# Editing a nanobody against interleukin-1 receptor accessory protein

The target is an Ig-like C2-type domain of human interleukin-1 receptor accessory protein.

Target sequence: PPVIHSPNDHVVYEKEPGEELLIPCTVYFSFLMDSRNEVWWTIDGKKPDDITIDVTINESISHSRTEDETRTQILSIKKVTSEDLKRSYVCHARSAKGEVAKAAKVK

Starting nanobody, numbered sequentially along the chain: QLQLVESGGGLVQAGGSMRLSCAASGSIIGVLMGWHRQAPGKQRELVAAIINMATLYDDSVKGRFTISRDNTKNTVYLQMNSLKVEDTAVYYCARADESNPSKRYWGQGTQVTVSS

All structures and binding effects here are computed rather than measured.

## Round 1: N52Y + S102K

It would seem that N52Y + S102K leaves predicted affinity below that of the starting design. Beforehand, binder Asn52 in CDR2 grazes target Thr26, Thr70 and Thr72, while Ser102 in CDR3 rests against target Tyr13. The variant cannot be placed reliably, so neither larger side chain can be singled out. Both edits are dropped.

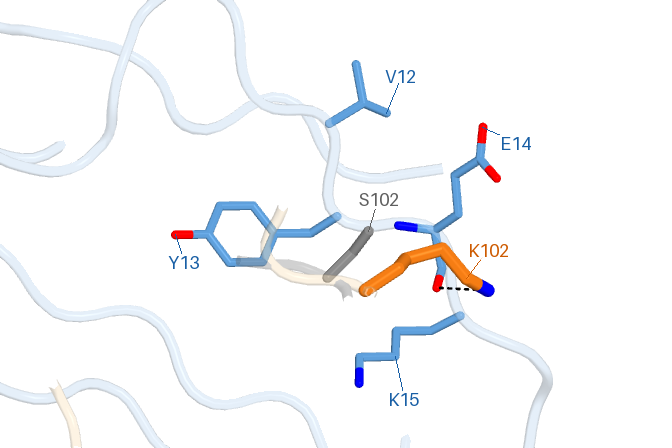
S102K, with the old side chain gray, the new one orange and target Val12 to Lys15 blue. Each close-up shows one of several predicted models, with close polar atoms joined by dashes; the text goes by what most predictions agree on, which may be fewer bonds.

## Round 2: A54N

The modeled complex suggests that A54N loosens binding. Binder Ala54 sits against target Thr72 and Ile74, with a backbone hydrogen bond to target Ser60. A polar amide may suit this partly hydrophobic spot poorly, though no dependable pose confirms it. The starting design stays.

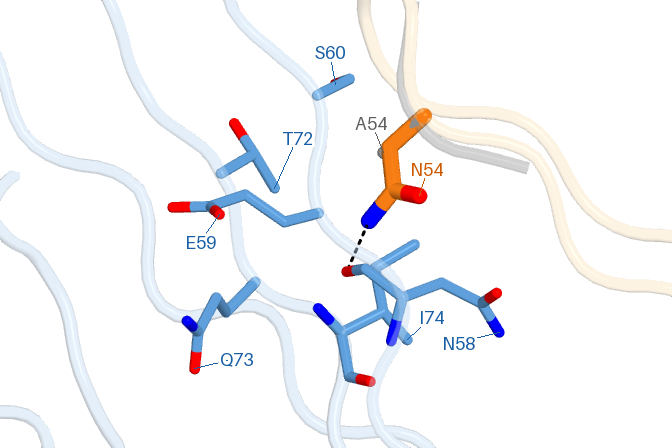
A54N beside target Ser60, Thr72 and Ile74.

## Round 3: S99K + S102G

With S99K + S102G, predicted association improves greatly. Binder position 102 trades packing against target Tyr13 for a backbone hydrogen bond to target Lys15, and binder Asn100 gains packing and a hydrogen bond at target Glu14. Binder Lys99 only brushes the target. Glycine's flexibility may let CDR3 settle against this target loop, although this round cannot separate the edits. Both carry forward.

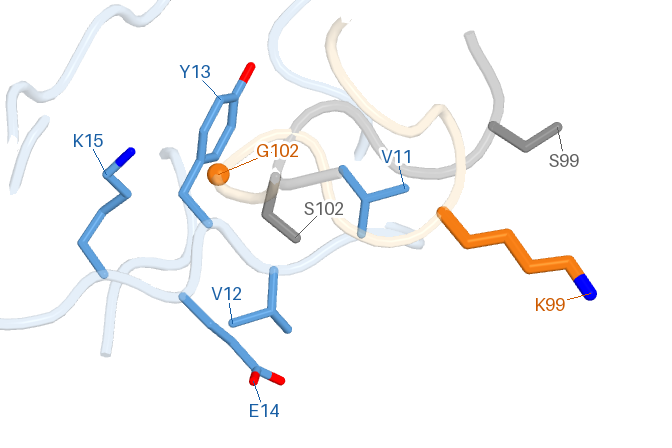
S99K + S102G along target Val11 to Lys15.

## Round 4: M53E + A54V + K103R

In the M53E + A54V + K103R variant, predicted recognition is about unchanged. Binder Glu53 loses methionine's contacts with target Ser60 and Ser62 almost entirely, while the larger Val54 adds packing against target Asn58, Glu59 and Ser60. Binder Arg103 forms salt bridges with target Glu14 and Glu19, where lysine only skims Glu14. Gains and losses may cancel, and the running best stands.

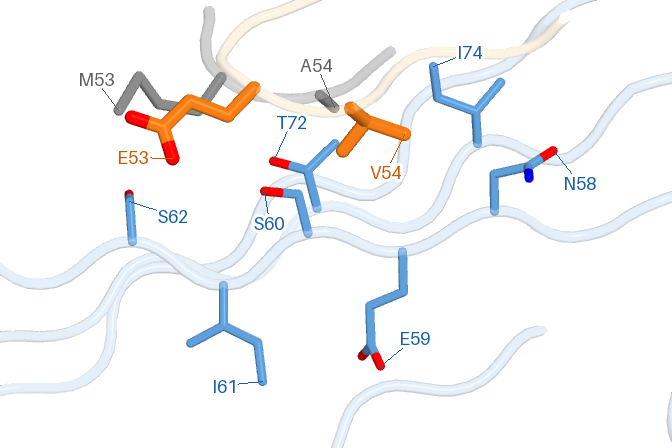
M53E + A54V near target Asn58 to Ser62, Thr72 and Ile74.

## Round 5: M53E + A54V

It would seem that M53E + A54V leaves predicted affinity lower. Binder Val54 again packs broadly, but position 53 no longer leans on target Ser62, and binder Leu56 leaves target Ser76. Comparison with round 4 suggests that Arg103 offsets the pair's cost there. The pair is not kept.

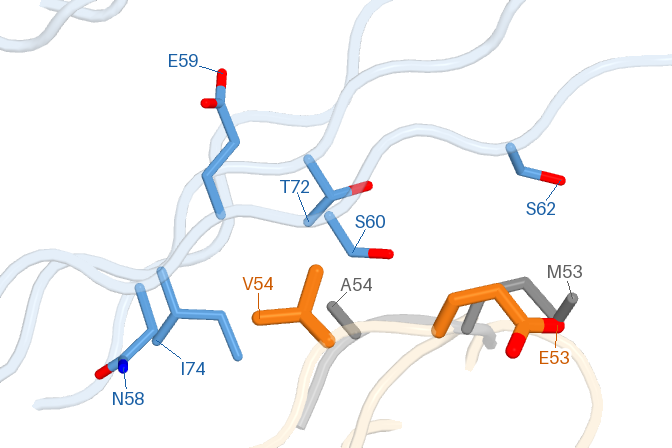
M53E + A54V facing target Ser60, Ser62 and Ile74.

## Round 6: I51T + G102S + R104Y

The modeled complex suggests that I51T + G102S + R104Y sharply loosens binding. In the running best, Ile51 meets target Pro24, Gly102 bonds to target Lys15, and Arg104 pairs with target Glu20. The variant has no trustworthy pose, so contacts cannot apportion the loss, and it is discarded.

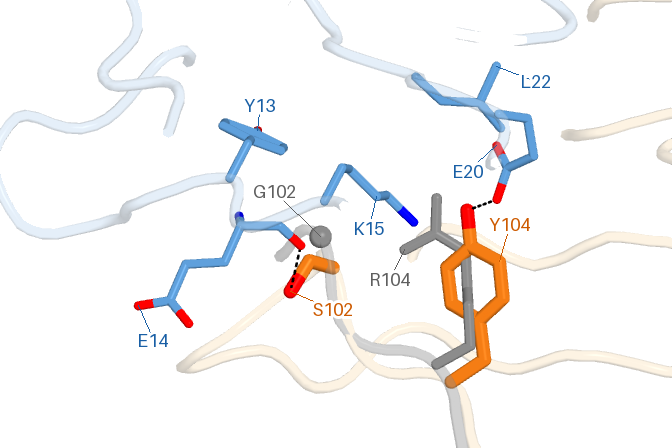
G102S + R104Y near target Tyr13, Lys15 and Glu20.

## Round 7: M53E + A54V + R104Y

With M53E + A54V + R104Y, modeled association improves. Binder Val54 packs as in round 5, and Glu53 just grazes target Ser60. Only R104Y distinguishes the two sequences, so it earns the credit. Binder Arg104 forms a salt bridge with target Glu20 but lies near the positive target Lys15. Neutral tyrosine hydrogen-bonds to that glutamate, plausibly without the repulsion. All three edits carry forward.

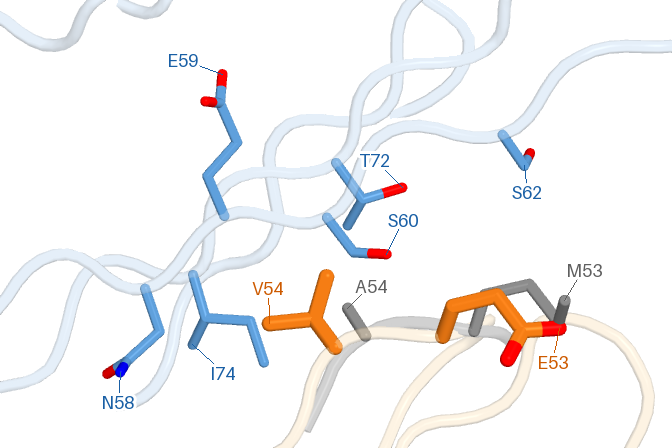
M53E + A54V opposite target Asn58, Ser60 and Thr72.

## Round 8: E53K + K99S + G102S

In the E53K + K99S + G102S variant, predicted recognition is far poorer. Binder Lys53 gains packing against target Ser62, but Ser99 lacks lysine's backbone bond to target Val12. Binder Ser102 presses against target Tyr13 and Glu14, and binder Asn100 loses its hydrogen bonds to the latter. A disturbed CDR3 is the likely cause, and nothing is kept.

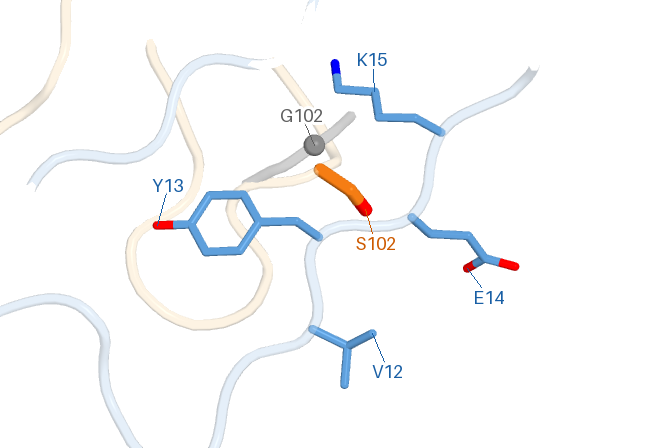
G102S beside target Val12 to Lys15.

## Round 9: K103R

It would seem that K103R leaves predicted affinity where it was. In this background, binder Lys103 already engages target Glu14 and forms a salt bridge with target Glu19, whereas arginine only brushes Glu14. These contacts appear dispensable, and lysine stays.

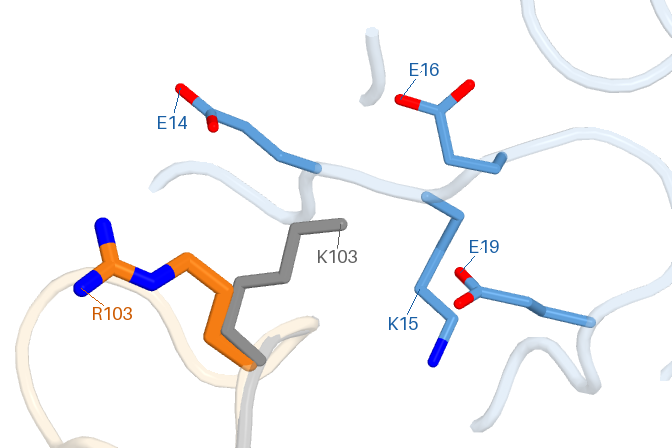
K103R near target Glu14 and Glu19.

## Round 10: G102S

The modeled complex suggests that G102S alone greatly loosens binding. Binder Ser102 keeps the backbone bond to target Lys15 and even adds contacts from target Tyr13 to Lys15. However, binder Lys99 and Asn100 lose their bonds to the target backbone at Val12 and Glu14. A side chain here probably shifts the neighboring loop, costing more than it adds. Glycine stays.

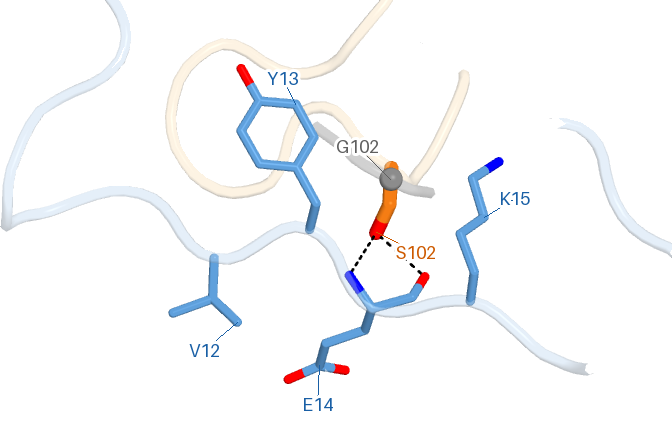
G102S against target Tyr13, Glu14 and Lys15.

## Round 11: D97N

With D97N, predicted association improves slightly. Neither residue at binder position 97 touches the target steadily, so contacts do not explain the gain. Removing a negative charge may help CDR3 approach a glutamate-rich stretch of the target. The edit carries forward.

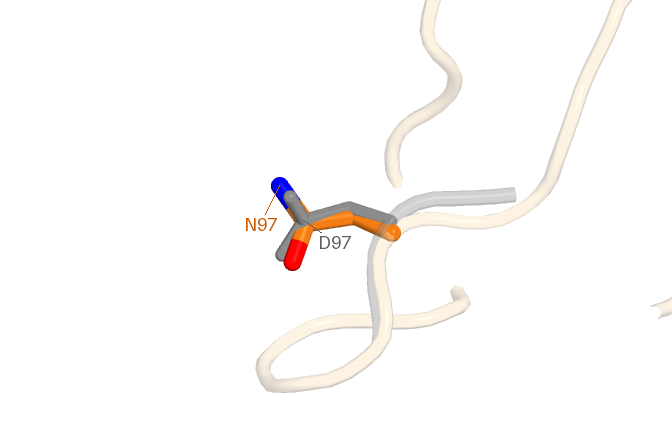
D97N, with no target residue close enough to draw.

## Round 12: N100W + G102Q

In the N100W + G102Q variant, computed recognition is much poorer. Binder Trp100 lies against target Val12, giving up asparagine's hydrogen bonds to target Glu14. Binder Gln102 spreads over target Tyr13 to Lys15, much as serine does. Either edit could be harmful, and both are dropped.

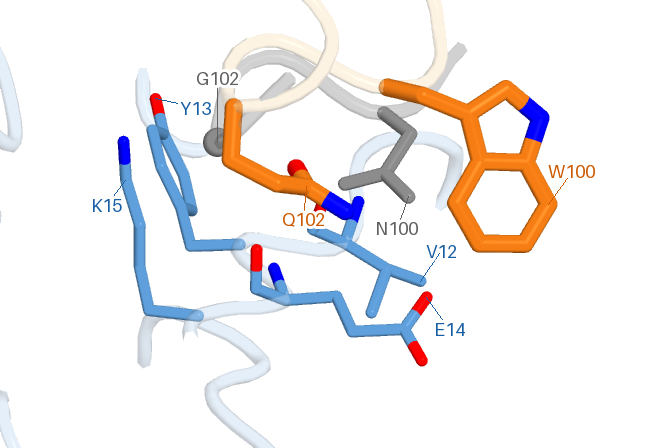
N100W + G102Q along target Val12 to Lys15.

## Round 13: V54A

It would seem that V54A leaves predicted affinity about level. Binder Ala54 keeps target Thr72 and Ile74 but no longer packs against target Asn58 to Ser60. Valine's wider reach apparently adds little, though it stays in the running best.

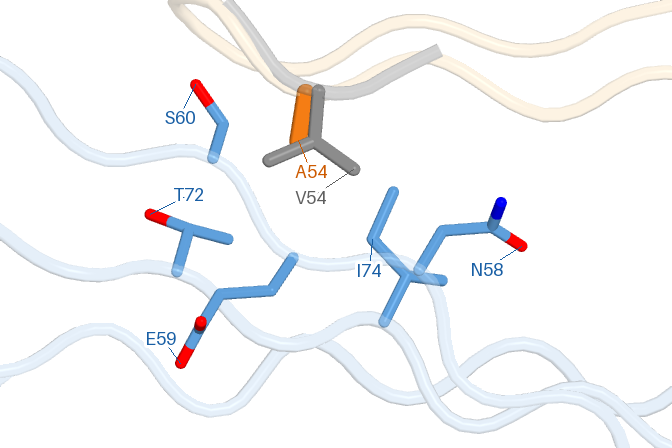
V54A beside target Asn58, Thr72 and Ile74.

## Round 14: I51Y

The modeled complex suggests that I51Y tightens binding. Binder Tyr51 retains isoleucine's contact with target Pro24 and exchanges target Ile74 for Thr72. Aromatic rings often stack well against proline, which may explain the gain. The edit carries forward.

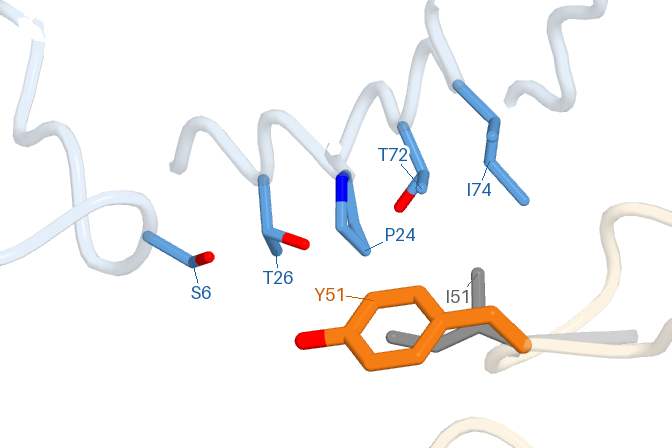
I51Y among target Pro24, Thr72 and Ile74.

## Round 15: V54A + K99S

With V54A + K99S, predicted association seems to hold. Binder Ala54 packs less widely, and Ser99 loses the backbone bond to target Val12. New hydrogen bonds from CDR2 to target Thr26, Asn58 and Ser60 may compensate. The running best stands.

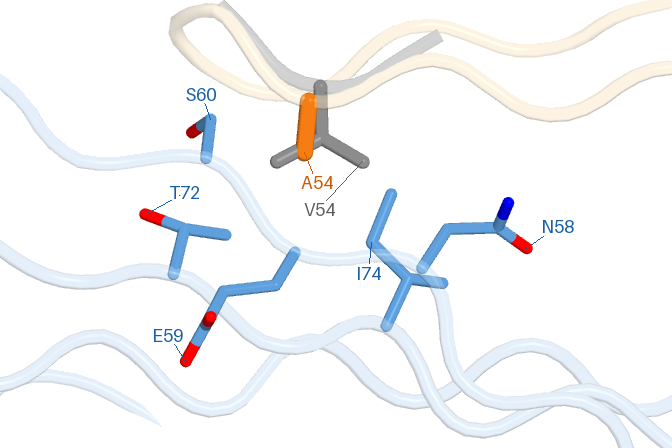
V54A near target Asn58, Ser60 and Ile74.

## Round 16: Y51H + G102R

In the Y51H + G102R variant, predicted recognition is far poorer. The edits replace the binder's tyrosine against target Pro24 and its glycine at target Lys15, and no reliable pose results. The loss fits the earlier cost of side chains at 102, but histidine may contribute. Neither is kept.

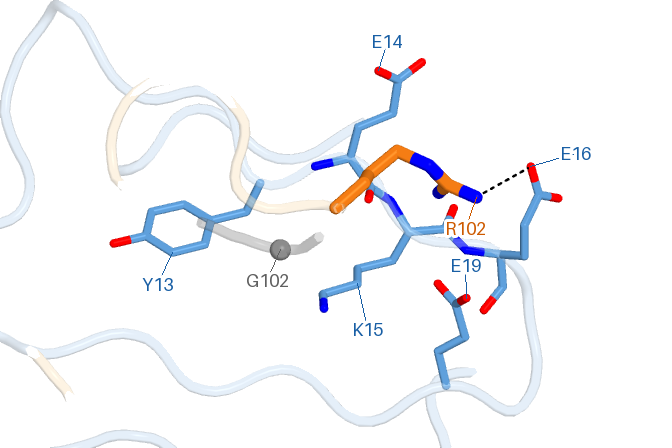
G102R near target Tyr13 to Glu16 and Glu19.

## Round 17: N52G

It would seem that N52G leaves modeled affinity where it was. Binder Asn52's hydrogen bond to target Thr72 disappears, as does binder His36's to target Glu20, while binder Tyr51 gains target Ile74. The lost bonds seem minor or compensated. Asparagine stays.

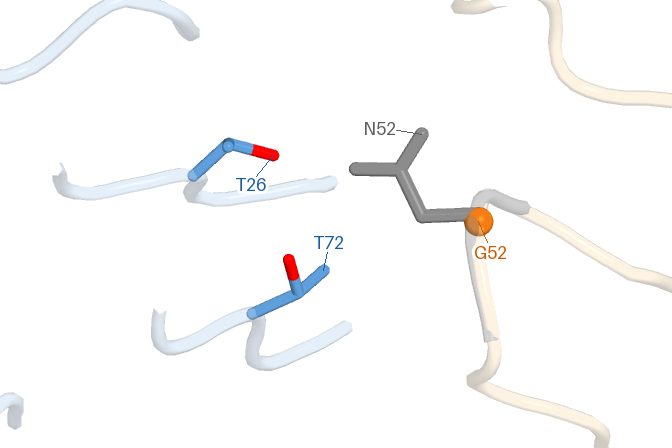
N52G beside target Thr26 and Thr72.

## Round 18: K99E

The modeled complex suggests that K99E does not appreciably change binding. Binder Glu99 loses the backbone bond to target Val12 and merely skims target Val11. Tolerance of a charge reversal implies that this side chain matters little. The edit is not kept.

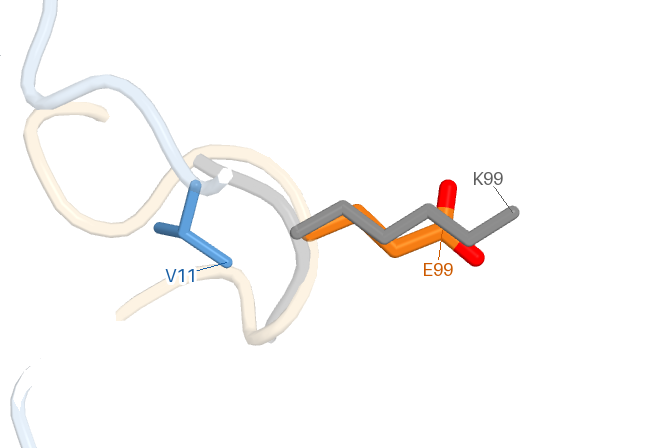
K99E near target Val11.

## The resulting design

The overall best comes from round 14 and carries I51Y + M53E + A54V + D97N + S99K + S102G + R104Y. It is predicted to bind far better than the start, with a confidently modeled interface.

Final sequence: QLQLVESGGGLVQAGGSMRLSCAASGSIIGVLMGWHRQAPGKQRELVAAIYNEVTLYDDSVKGRFTISRDNTKNTVYLQMNSLKVEDTAVYYCARANEKNPGKYYWGQGTQVTVSS

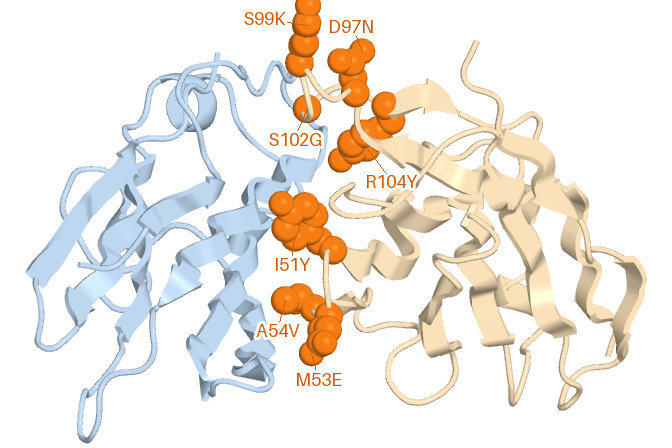
The final complex, with the target pale blue, the binder pale orange and changed side chains as orange spheres.

## What this target wants

The predictions favor a CDR3 lying closely along target Val11 to Lys15. Glycine at binder position 102 is the clearest preference, accompanied by Asn100 bonding to target Glu14 and Pro101 against target Val11 and Tyr13. They prefer tyrosine over arginine at binder 104, facing target Glu20, and slightly prefer asparagine over aspartate at binder 97.

On the target's strands, they favor tyrosine at binder 51 against target Pro24, and a small nonpolar residue, alanine or valine, at binder 54. Binder Leu32, Leu46 and Leu56 supply further packing, and His36 and Asp58 polar contacts, though none is tested by an edit. Binder positions 52, 99 and 103 tolerate some change.

The predictions argue against a side chain at binder 102, asparagine at 54 and, by inference, positive charge at 104 beside target Lys15. Extra contacts at one residue do not appear to pay when they loosen its neighbors.